Interviewer: What surface does the binder cover?

Designer: A mostly helical patch and a neighbouring strand on a YolD-like family protein from Hymenobacteraceae. Every structure and binding effect discussed here comes from prediction, not measurement.

Interviewer: The target sequence is: MQTYLNTIPIVEKEQIPALHFGKEDVLTDPEARKRRMWDLNRATSLGNVYQGKVEITFQTADGEQRRVDTTVWAVDEKYMTLKAGCSIPVTSIIGIEFF

The starting antibody Fv, numbered sequentially along each chain, is: VH: QVQLVQSGAEVKKPGSSVKVSCKASGGSIDLDVISWVRQAPGQGLEWMGWILPGFDITNYAQKFQGRVIITADESSNTAYMELNSLKSEDTAVYYCAKLSLLKGPTGTLFNAFVLDIWGQGTMVTVSS VL: DIVLTQTPLSLPVSLGDQASISCRSSQSLVNPFGFSSLHWYLQKPGQSPKLLIYKASTRYSGVPDRFSGSGSGTDFTLKISRVEAEDLGVYFCSQTLDGDPITFGAGTKLELK

Folding the sequences together gives this model.
């Protein structure tokens, strides 16, 4: 429902370096993990060729969810790197929404 | 690894249109940016535009705006470039090329945005 | 549009010579990450272009180390330390600073004297 997504707070990318991330993958389904990586790679292409923003929902170590609207610059198997160089562990990413 | 194979040569009359295909193998075009570049005989390279297939986002060089249509079909893993209202000046080899993010030197996270994989080219001749 | 000016347009050589090709950009190609989005291609007769150097100085996979790129900002150089027969063809510089538009130099033909 739209109401659930509206309760997840949006953070600015400048706040991300102060956040702490857990070590366990927040997704347990292998197919969900594959879809996440597919979406992250598409977001990277969008960000580099078009400067397009996406919305990333992620989880901090305390179990709280956050959203950030940003351009994705790079992704490897461990980290997603955002505009201005800050990073979020791939295993902390719940989902990506494209506008 | 990824290979781009283009459709065959074409001979066209002025005022007609041409549609060149570019089929990818060894990877999905949904993860790639496909660019089109042409080269008139004895001339340099001229960028025409690109498509980001997963988002159906296109960008055309100003010179070709209104005459070029770039499309992709994800199910057939094929990109297309259609050039309308052909003139003799449009006689050229037309290339598709993958615009890839290549890693920088060791210790950097930042990728270079580069045309690294090119199709074999499609000769289009426009003659009256 | 960013204009790339190559010099020379024709470079006659003997095999074993050193060769140097210049590419000058009408504006800085340094991106926000501090690297120059300038790339070099070789097009051999009857073939599509092949990438040699990207990010001004990084050799693409499989490119021999006799090829080197240098420069930053607006002035760039491709050097070939010992020209071999396989190196003959037309060399292009290209820029992808913003990805729109992508532009190319006019080319430098490396040919035997």
């Amino acid at each position: 429902m739209q109401t659930y997504l509206n309760t997840i707070p949006i953070v600015e990318k400048e706040q991300i370096p102060a956040l702490h991330f857990g070590k366990e993958d927040v997704l347990t389904d292998p197919e969900a993990r594959k879809r996440r990586m597919w979406d992250l790679n598409r977001a990277t292409s969008l960000g580099n060729v078009y400067q397009g923003k996406v919305e990333i929902t992620f989880q901090t170590a305390d179990g709280e969810q956050r959203r950030v609207d940003t351009t994705v610059w790079a992704v490897d198997e461990k980290y997603m790197t955002l505009k201005a160089g800050c990073s979020i562990p791939v295993t902390s990413i719940i989902g990506i929404e494209f506008f | 690894q990824v290979q781009l194979v283009q459709s065959g040569a074409e001979v066209k009359k002025p005022g007609s249109s041409v549609k060149v295909s570019c089929k990818a193998s060894g990877g999905s075009i949904d993860l790639d940016v496909i660019s089109w570049v042409r080269q008139a005989p004895g001339q340099g390279l001229e960028w025409m535009g690109w498509i980001l297939p997963g988002f159906d986002i296109t960008n055309y060089a100003q010179k070709f705006q209104g005459r070029v249509i770039i499309t992709a079909d994800e199910s057939s893993n094929t990109a297309y470039m259609e050039l309308n209202s052909l003139k003799s000046e449009d006689t050229a080899v037309y290339y598709c090329a993958k615009l890839s993010l290549l890693k920088g030197p060791t210790g950097t996270l930042f990728n270079a945005f580069v045309l690294d994989i090119w199709g074999q080219g499609t000769m289009v001749t426009v003659s009256s | 549009d960013i204009v790339l000016t190559q010099t020379p347009l024709s470079l006659p050589v003997s095999l074993g010579d050193q060769a140097s090709i210049s590419c000058r950009s009408s504006q800085s190609l340094v991106n926000p990450f501090g690297f120059s989005s300038l790339h070099w291609y070789l097009q051999k007769p009857g073939q599509s272009p092949k990438l040699l150097i990207y990010k001004a100085s990084t050799r693409y996979s499989g490119v021999p180390d006799r090829f080197s790129g240098s420069g930053s900002g607006t002035d760039f150089t491709l050097k070939i330390s010992r020209v071999e027969a396989e190196d003959l063809g037309v060399y292009f510089c290209s820029q992808t600073l913003d990805g729109d538009p992508i532009t190319f130099g006019a080319g430098t033909k490396l040919e035997l004297k």

What does heavy-chain p.Phe55Tyr do?

Designer: Predicted affinity is lower. Phe55, in CDR-H2, lies against the target's Arg42, Leu46 and Phe98. The tyrosine variant has no reliable pose, so a poorly accommodated hydroxyl is only a guess.

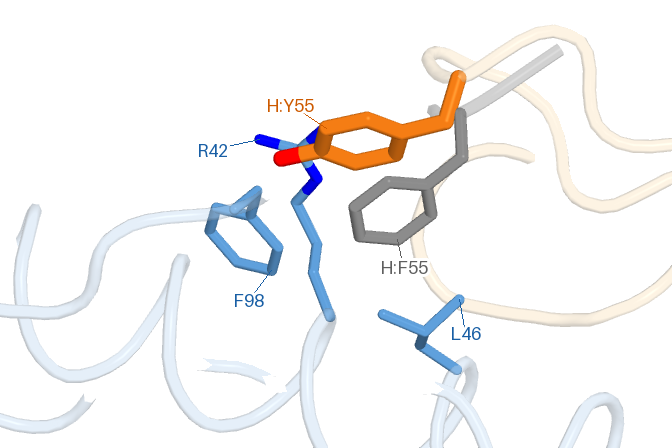
Heavy-chain p.Phe55Tyr overlaid on the earlier pose by target Arg42, Leu46 and Phe98, with the old side chain gray, the new orange and target residues blue. Each close-up shows one of several predicted models, with close polar atoms joined by dashes; the discussion ignores those that don't recur across predictions.

Interviewer: And heavy-chain p.Leu31Phe + p.Gly54Ala + p.Leu101Asp?

Designer: These are expected to reduce affinity. In the baseline, our best design so far, Leu31 in CDR-H1 touches target Trp38 and Asn41, Gly54's backbone hydrogen-bonds to Arg42, and Leu101 in CDR-H3 meets Thr44 and Asn48. The variant's placement is uncertain, and no single mutation can be blamed.

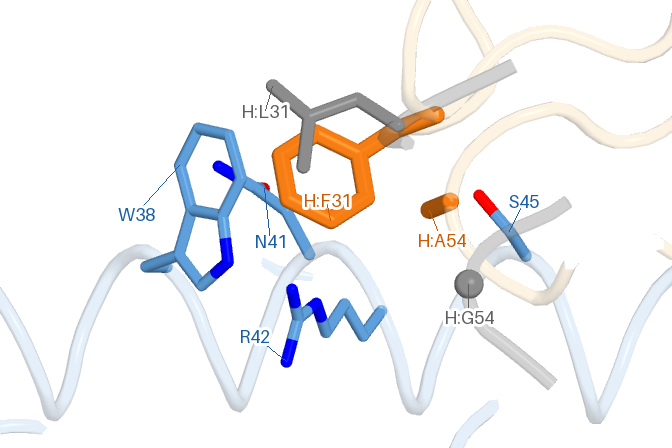
Heavy-chain p.Leu31Phe + p.Gly54Ala, with target Trp38, Asn41, Arg42 and Ser45.

Interviewer: What about heavy-chain p.Phe55Asp?

Designer: Predicted affinity decreases, and no trustworthy pose emerges. Aspartate could in principle pair with target Arg42, but probably cannot replace the ring's nonpolar contact with Leu46 and Phe98.

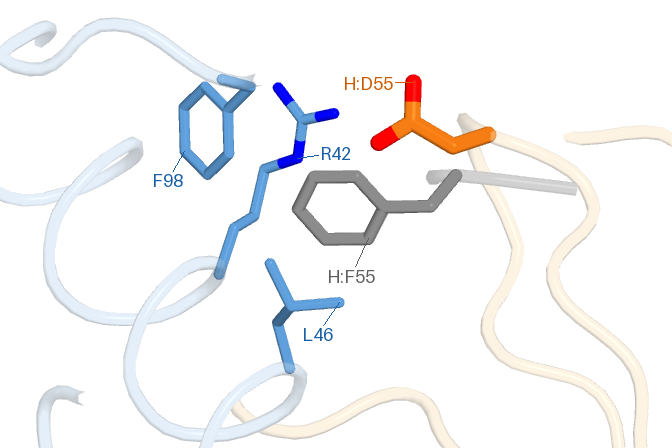
Heavy-chain p.Phe55Asp overlaid on the earlier pose, with target Arg42, Leu46 and Phe98.

Interviewer: And the opposite charge, heavy-chain p.Phe55Lys?

Designer: Predicted affinity is about the same. The binder shifts, and lysine keeps target Phe98, trades Arg42 and Leu46 for Trp38, and forms a salt bridge with Asp39. Contacts elsewhere come and go, apparently balancing out. The baseline keeps Phe55.

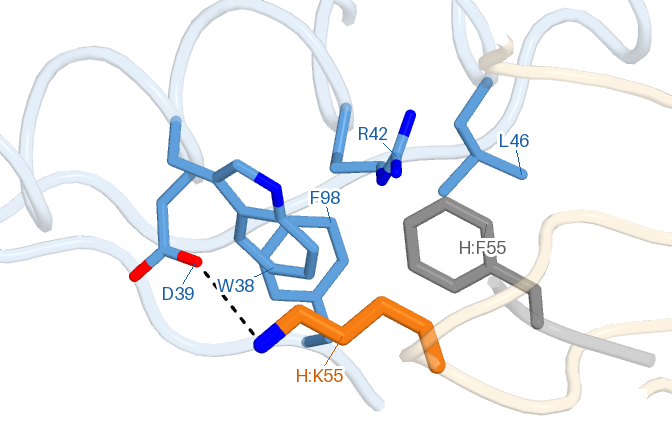
Heavy-chain p.Phe55Lys, with target Trp38, Asp39, Arg42, Leu46 and Phe98.

Interviewer: How does heavy-chain p.Asp30Leu + p.Leu31Met with light-chain p.Asp98Gln fare?

Designer: The modelled interface improves, making this the baseline. Leu30 offers target Trp38 a nonpolar neighbour in place of a charge, and flexible Met31 reaches Arg42 as well as Trp38 and Asn41. In CDR-L3, Asp98 only grazed target Gln51; glutamine rests against it and Asn48, hydrogen-bonding to the Gly47 and Asn48 backbone. Any of these could contribute.

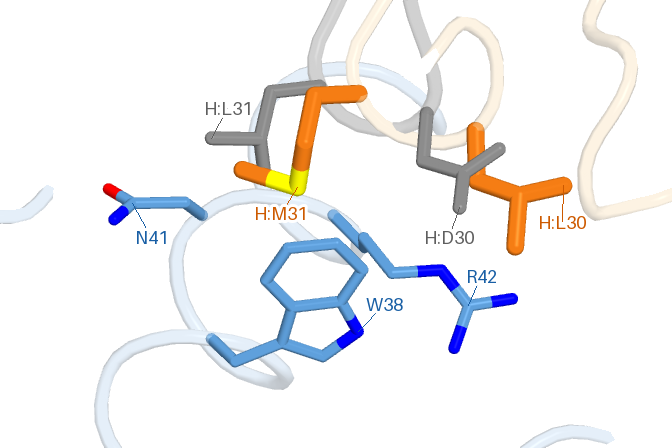
Heavy-chain p.Asp30Leu + p.Leu31Met, with target Trp38, Asn41 and Arg42.

Interviewer: What follows from heavy-chain p.Trp50Gln + p.Leu52Phe + p.Leu101Val?

Designer: Predicted affinity increases, and all three are carried forward. In CDR-H2, Gln50 replaces tryptophan's packing on target Val49 and Tyr50 with a hydrogen bond to Tyr50. Phe52 keeps Ser45 and Leu46 while exchanging Val49 for Tyr50, and Val101 firms up a marginal contact with Asn48. Heavy-chain Asn59 also bonds to Tyr50, though light-chain Gln98 loses its bonds to the target backbone. Engaging both Tyr50's ring and its hydroxyl may explain the gain.

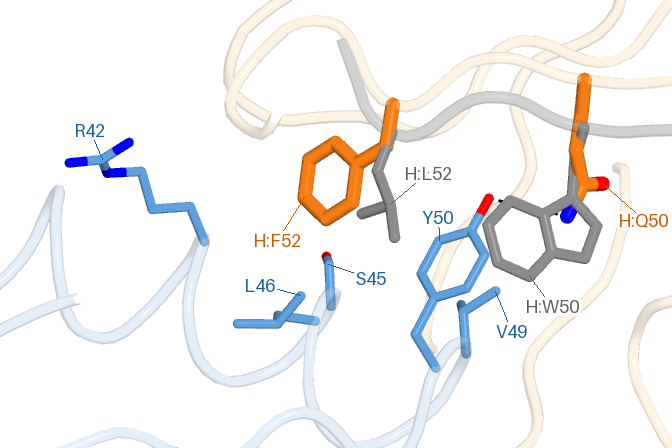
Heavy-chain p.Trp50Gln + p.Leu52Phe, with target Ser45, Leu46, Val49 and Tyr50.

Interviewer: Take heavy-chain p.Gly54Trp + p.Asn111Trp with light-chain p.Phe33Trp.

Designer: Predicted affinity is much lower. Trp54 reaches target Trp38 and Arg42, and Trp33, in CDR-L1, adds Asn48 to its Trp73 contact. But position 111, in CDR-H3, swaps a hydrogen bond to Trp73's backbone for contact with Ala74, while heavy-chain Leu30 loses Trp38. The added bulk may displace better interactions.

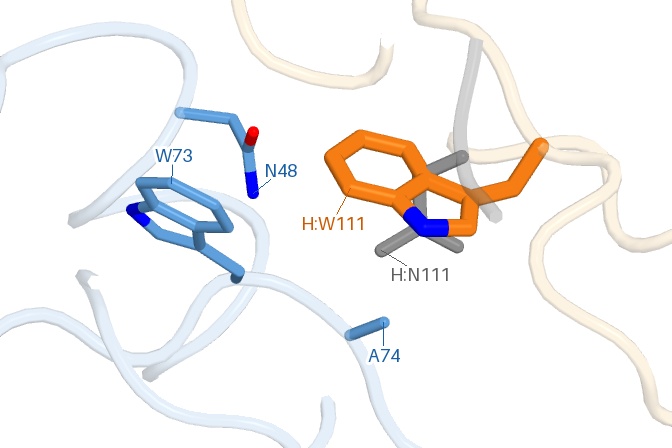
Heavy-chain p.Asn111Trp, with the old binder overlaid on the new pose, by target Asn48, Trp73 and Ala74.

Interviewer: And heavy-chain p.Leu30Val + p.Val33Thr + p.Phe52Ser?

Designer: They are predicted to destabilize the complex severely. The original residues cover target Trp38, Val49 and the Ser45, Leu46 and Tyr50 cluster, respectively. Smaller or more polar replacements plausibly weaken that cover, but the pose is too uncertain to tell.

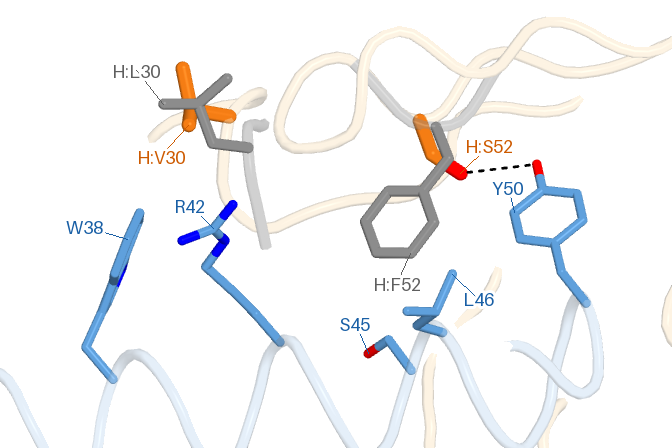
Heavy-chain p.Leu30Val + p.Phe52Ser, with target Trp38, Ser45, Leu46 and Tyr50.

Interviewer: What about heavy-chain p.Leu30Phe + p.Phe52Leu with light-chain p.Phe33Tyr?

Designer: The modelled interface deteriorates sharply. All three positions keep their partners, and Tyr33 even adds a hydrogen bond to target Trp73, so the contacts don't explain the drop.

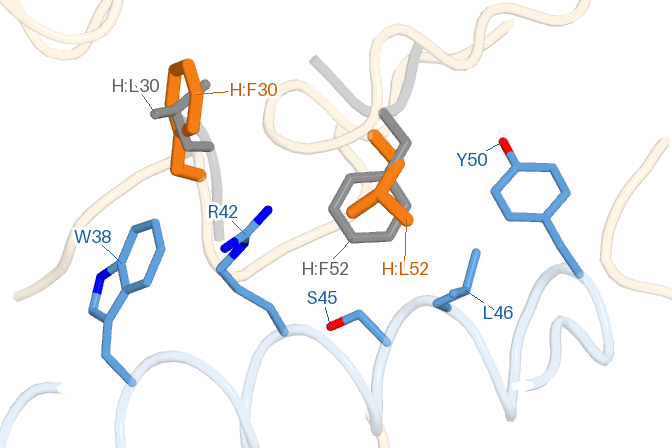
Heavy-chain p.Leu30Phe + p.Phe52Leu, with target Trp38, Ser45, Leu46 and Tyr50.

Interviewer: Consider heavy-chain p.Asn111Lys + p.Phe113Tyr with light-chain p.Phe33Trp.

Designer: This variant is expected to reduce affinity. Tyr113, in CDR-H3, still meets target Asn48 and Val49, and Trp33 still meets Trp73. Lys111, however, only brushes the target. Losing asparagine's bond to the Trp73 backbone is a plausible cause, though it isn't isolated.

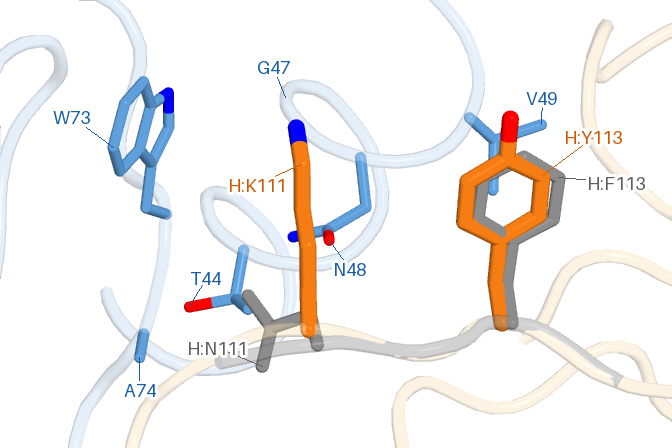
Heavy-chain p.Asn111Lys + p.Phe113Tyr, with target Asn48, Val49, Trp73 and Ala74.

Interviewer: And heavy-chain p.Phe52Thr + p.Ile57Leu + p.Phe113Ala?

Designer: Predicted affinity decreases steeply, with no dependable pose. In the baseline, Phe52 and Ile57 both contact target Tyr50, while Phe113 covers Asn48 and Val49. Removing two rings probably sacrifices much of that packing.

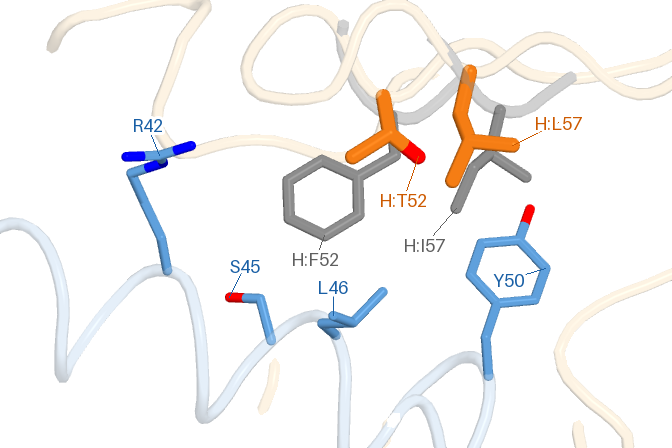
Heavy-chain p.Phe52Thr + p.Ile57Leu, with target Ser45, Leu46 and Tyr50.

Interviewer: What does heavy-chain p.Val33Pro do?

Designer: It is expected to enhance affinity, and joins the baseline. Proline sits against target Val49 as valine did. Heavy-chain Leu30 gains a backbone hydrogen bond to Arg42, while Asn59 loses packing against Tyr50. Proline restricts the backbone, so it may hold CDR-H1 in a favorable shape.

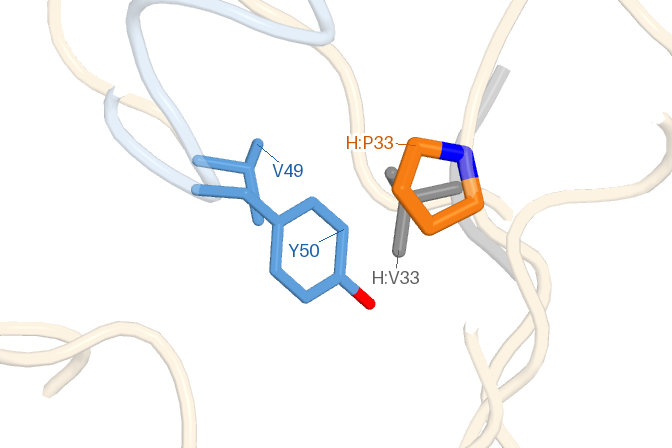
Heavy-chain p.Val33Pro, with target Val49 and Tyr50.

Interviewer: How about heavy-chain p.Leu30Ile + p.Phe55Leu + p.Leu99Asn?

Designer: The modelled interface deteriorates greatly, despite a few new contacts elsewhere. Ile30 and Leu55 retain their partners, but position 99, in CDR-H3, no longer holds target Val49. Polar asparagine may suit that nonpolar spot poorly, although the other mutations could also cost something.

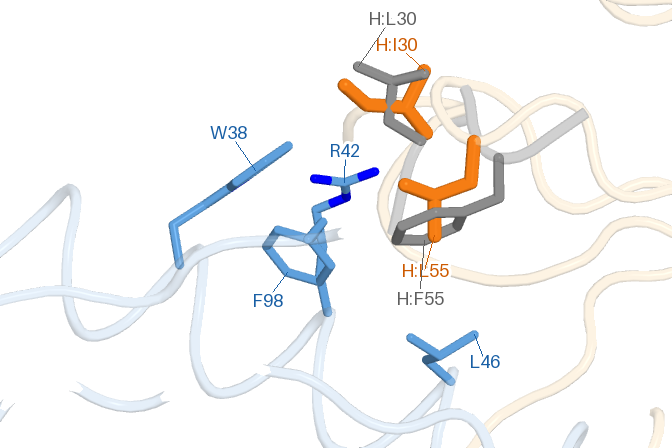
Heavy-chain p.Leu30Ile + p.Phe55Leu, with target Trp38, Arg42, Leu46 and Phe98.

Interviewer: And heavy-chain p.Met31Val?

Designer: Predicted affinity is lower. Valine keeps target Trp38, Arg42 and a backbone hydrogen bond to Ser45, but misses Asn41, and heavy-chain Leu30 loses its bond to Arg42. A short, branched side chain seems to lack methionine's reach.

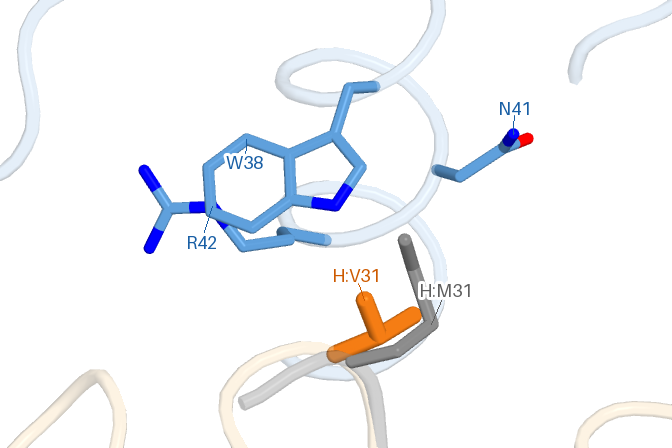
Heavy-chain p.Met31Val, with target Trp38, Asn41 and Arg42.

Interviewer: What happens with heavy-chain p.Phe52Ala?

Designer: It is predicted to destabilize the complex. Phenylalanine spans target Ser45, Leu46 and Tyr50, whereas alanine scarcely reaches Tyr50. As a lone mutation, this points to the ring's packing as a real contributor in the model.

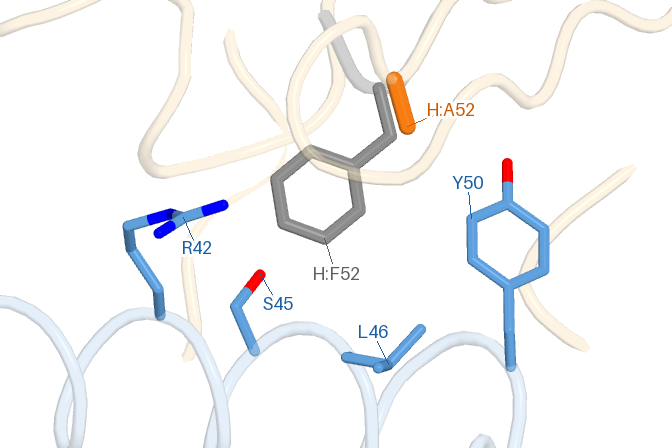
Heavy-chain p.Phe52Ala, with target Ser45, Leu46 and Tyr50.

Interviewer: And heavy-chain p.Asp32Asn + p.Phe52Trp + p.Pro53Gln?

Designer: Predicted affinity is far lower. Trp52 keeps phenylalanine's partners, but Asn32 loses aspartate's hydrogen bond to target Ser45, and Gln53 gives up proline's faint touch on Arg42. Heavy-chain Leu30 and Pro33 also lose their holds on Arg42 and Val49, suggesting CDR-H1 is disturbed.

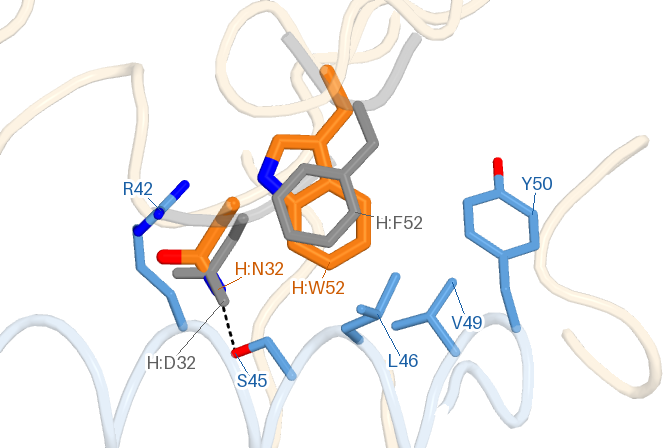
Heavy-chain p.Asp32Asn + p.Phe52Trp, with target Arg42, Ser45, Leu46, Val49 and Tyr50.

Interviewer: Which design is best overall?

Designer: The one carrying heavy-chain p.Asp30Leu + p.Leu31Met + p.Val33Pro + p.Trp50Gln + p.Leu52Phe + p.Leu101Val and light-chain p.Asp98Gln. Its predicted affinity is much higher than the starting design's, and its interface is confidently modelled.

Its sequence is: VH: QVQLVQSGAEVKKPGSSVKVSCKASGGSILMDPISWVRQAPGQGLEWMGQIFPGFDITNYAQKFQGRVIITADESSNTAYMELNSLKSEDTAVYYCAKLSVLKGPTGTLFNAFVLDIWGQGTMVTVSS VL: DIVLTQTPLSLPVSLGDQASISCRSSQSLVNPFGFSSLHWYLQKPGQSPKLLIYKASTRYSGVPDRFSGSGSGTDFTLKISRVEAEDLGVYFCSQTLQGDPITFGAGTKLELK

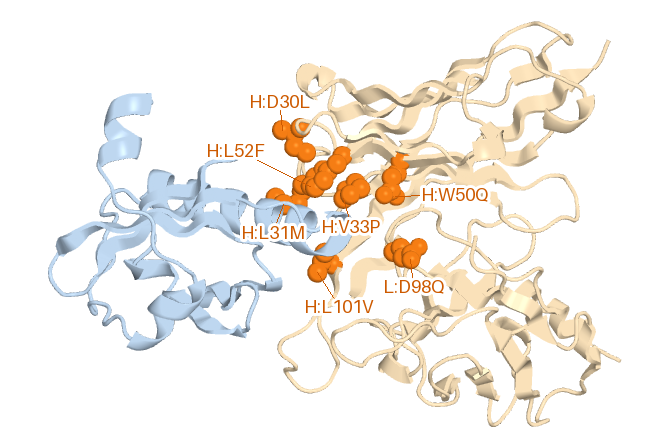
The final complex, with the target pale blue, the binder pale orange and side chains that differ from the start as orange spheres.

Interviewer: What does this target want from a binder?

Designer: The predictions favor nonpolar cover along its helical patch. On the heavy chain, that means Leu30 and a long Met31 at target Trp38, Phe55 at Arg42, Leu46 and Phe98, and Phe52 across Ser45, Leu46 and Tyr50. Pro33, Leu99 and Phe113 surround target Val49, and light-chain Phe33 meets Trp73.

They also favor well-placed polar groups: heavy-chain Asp32 to target Ser45, Gln50 and Asn59 to Tyr50, and Asn111 to the Trp73 backbone.

Single mutations argue against shortening heavy-chain 31 or 52, and against tyrosine or aspartate at 55, where lysine is tolerated. Less certainly, since the evidence comes from combined mutations, avoid piling on tryptophans or making the residues around target Val49 polar.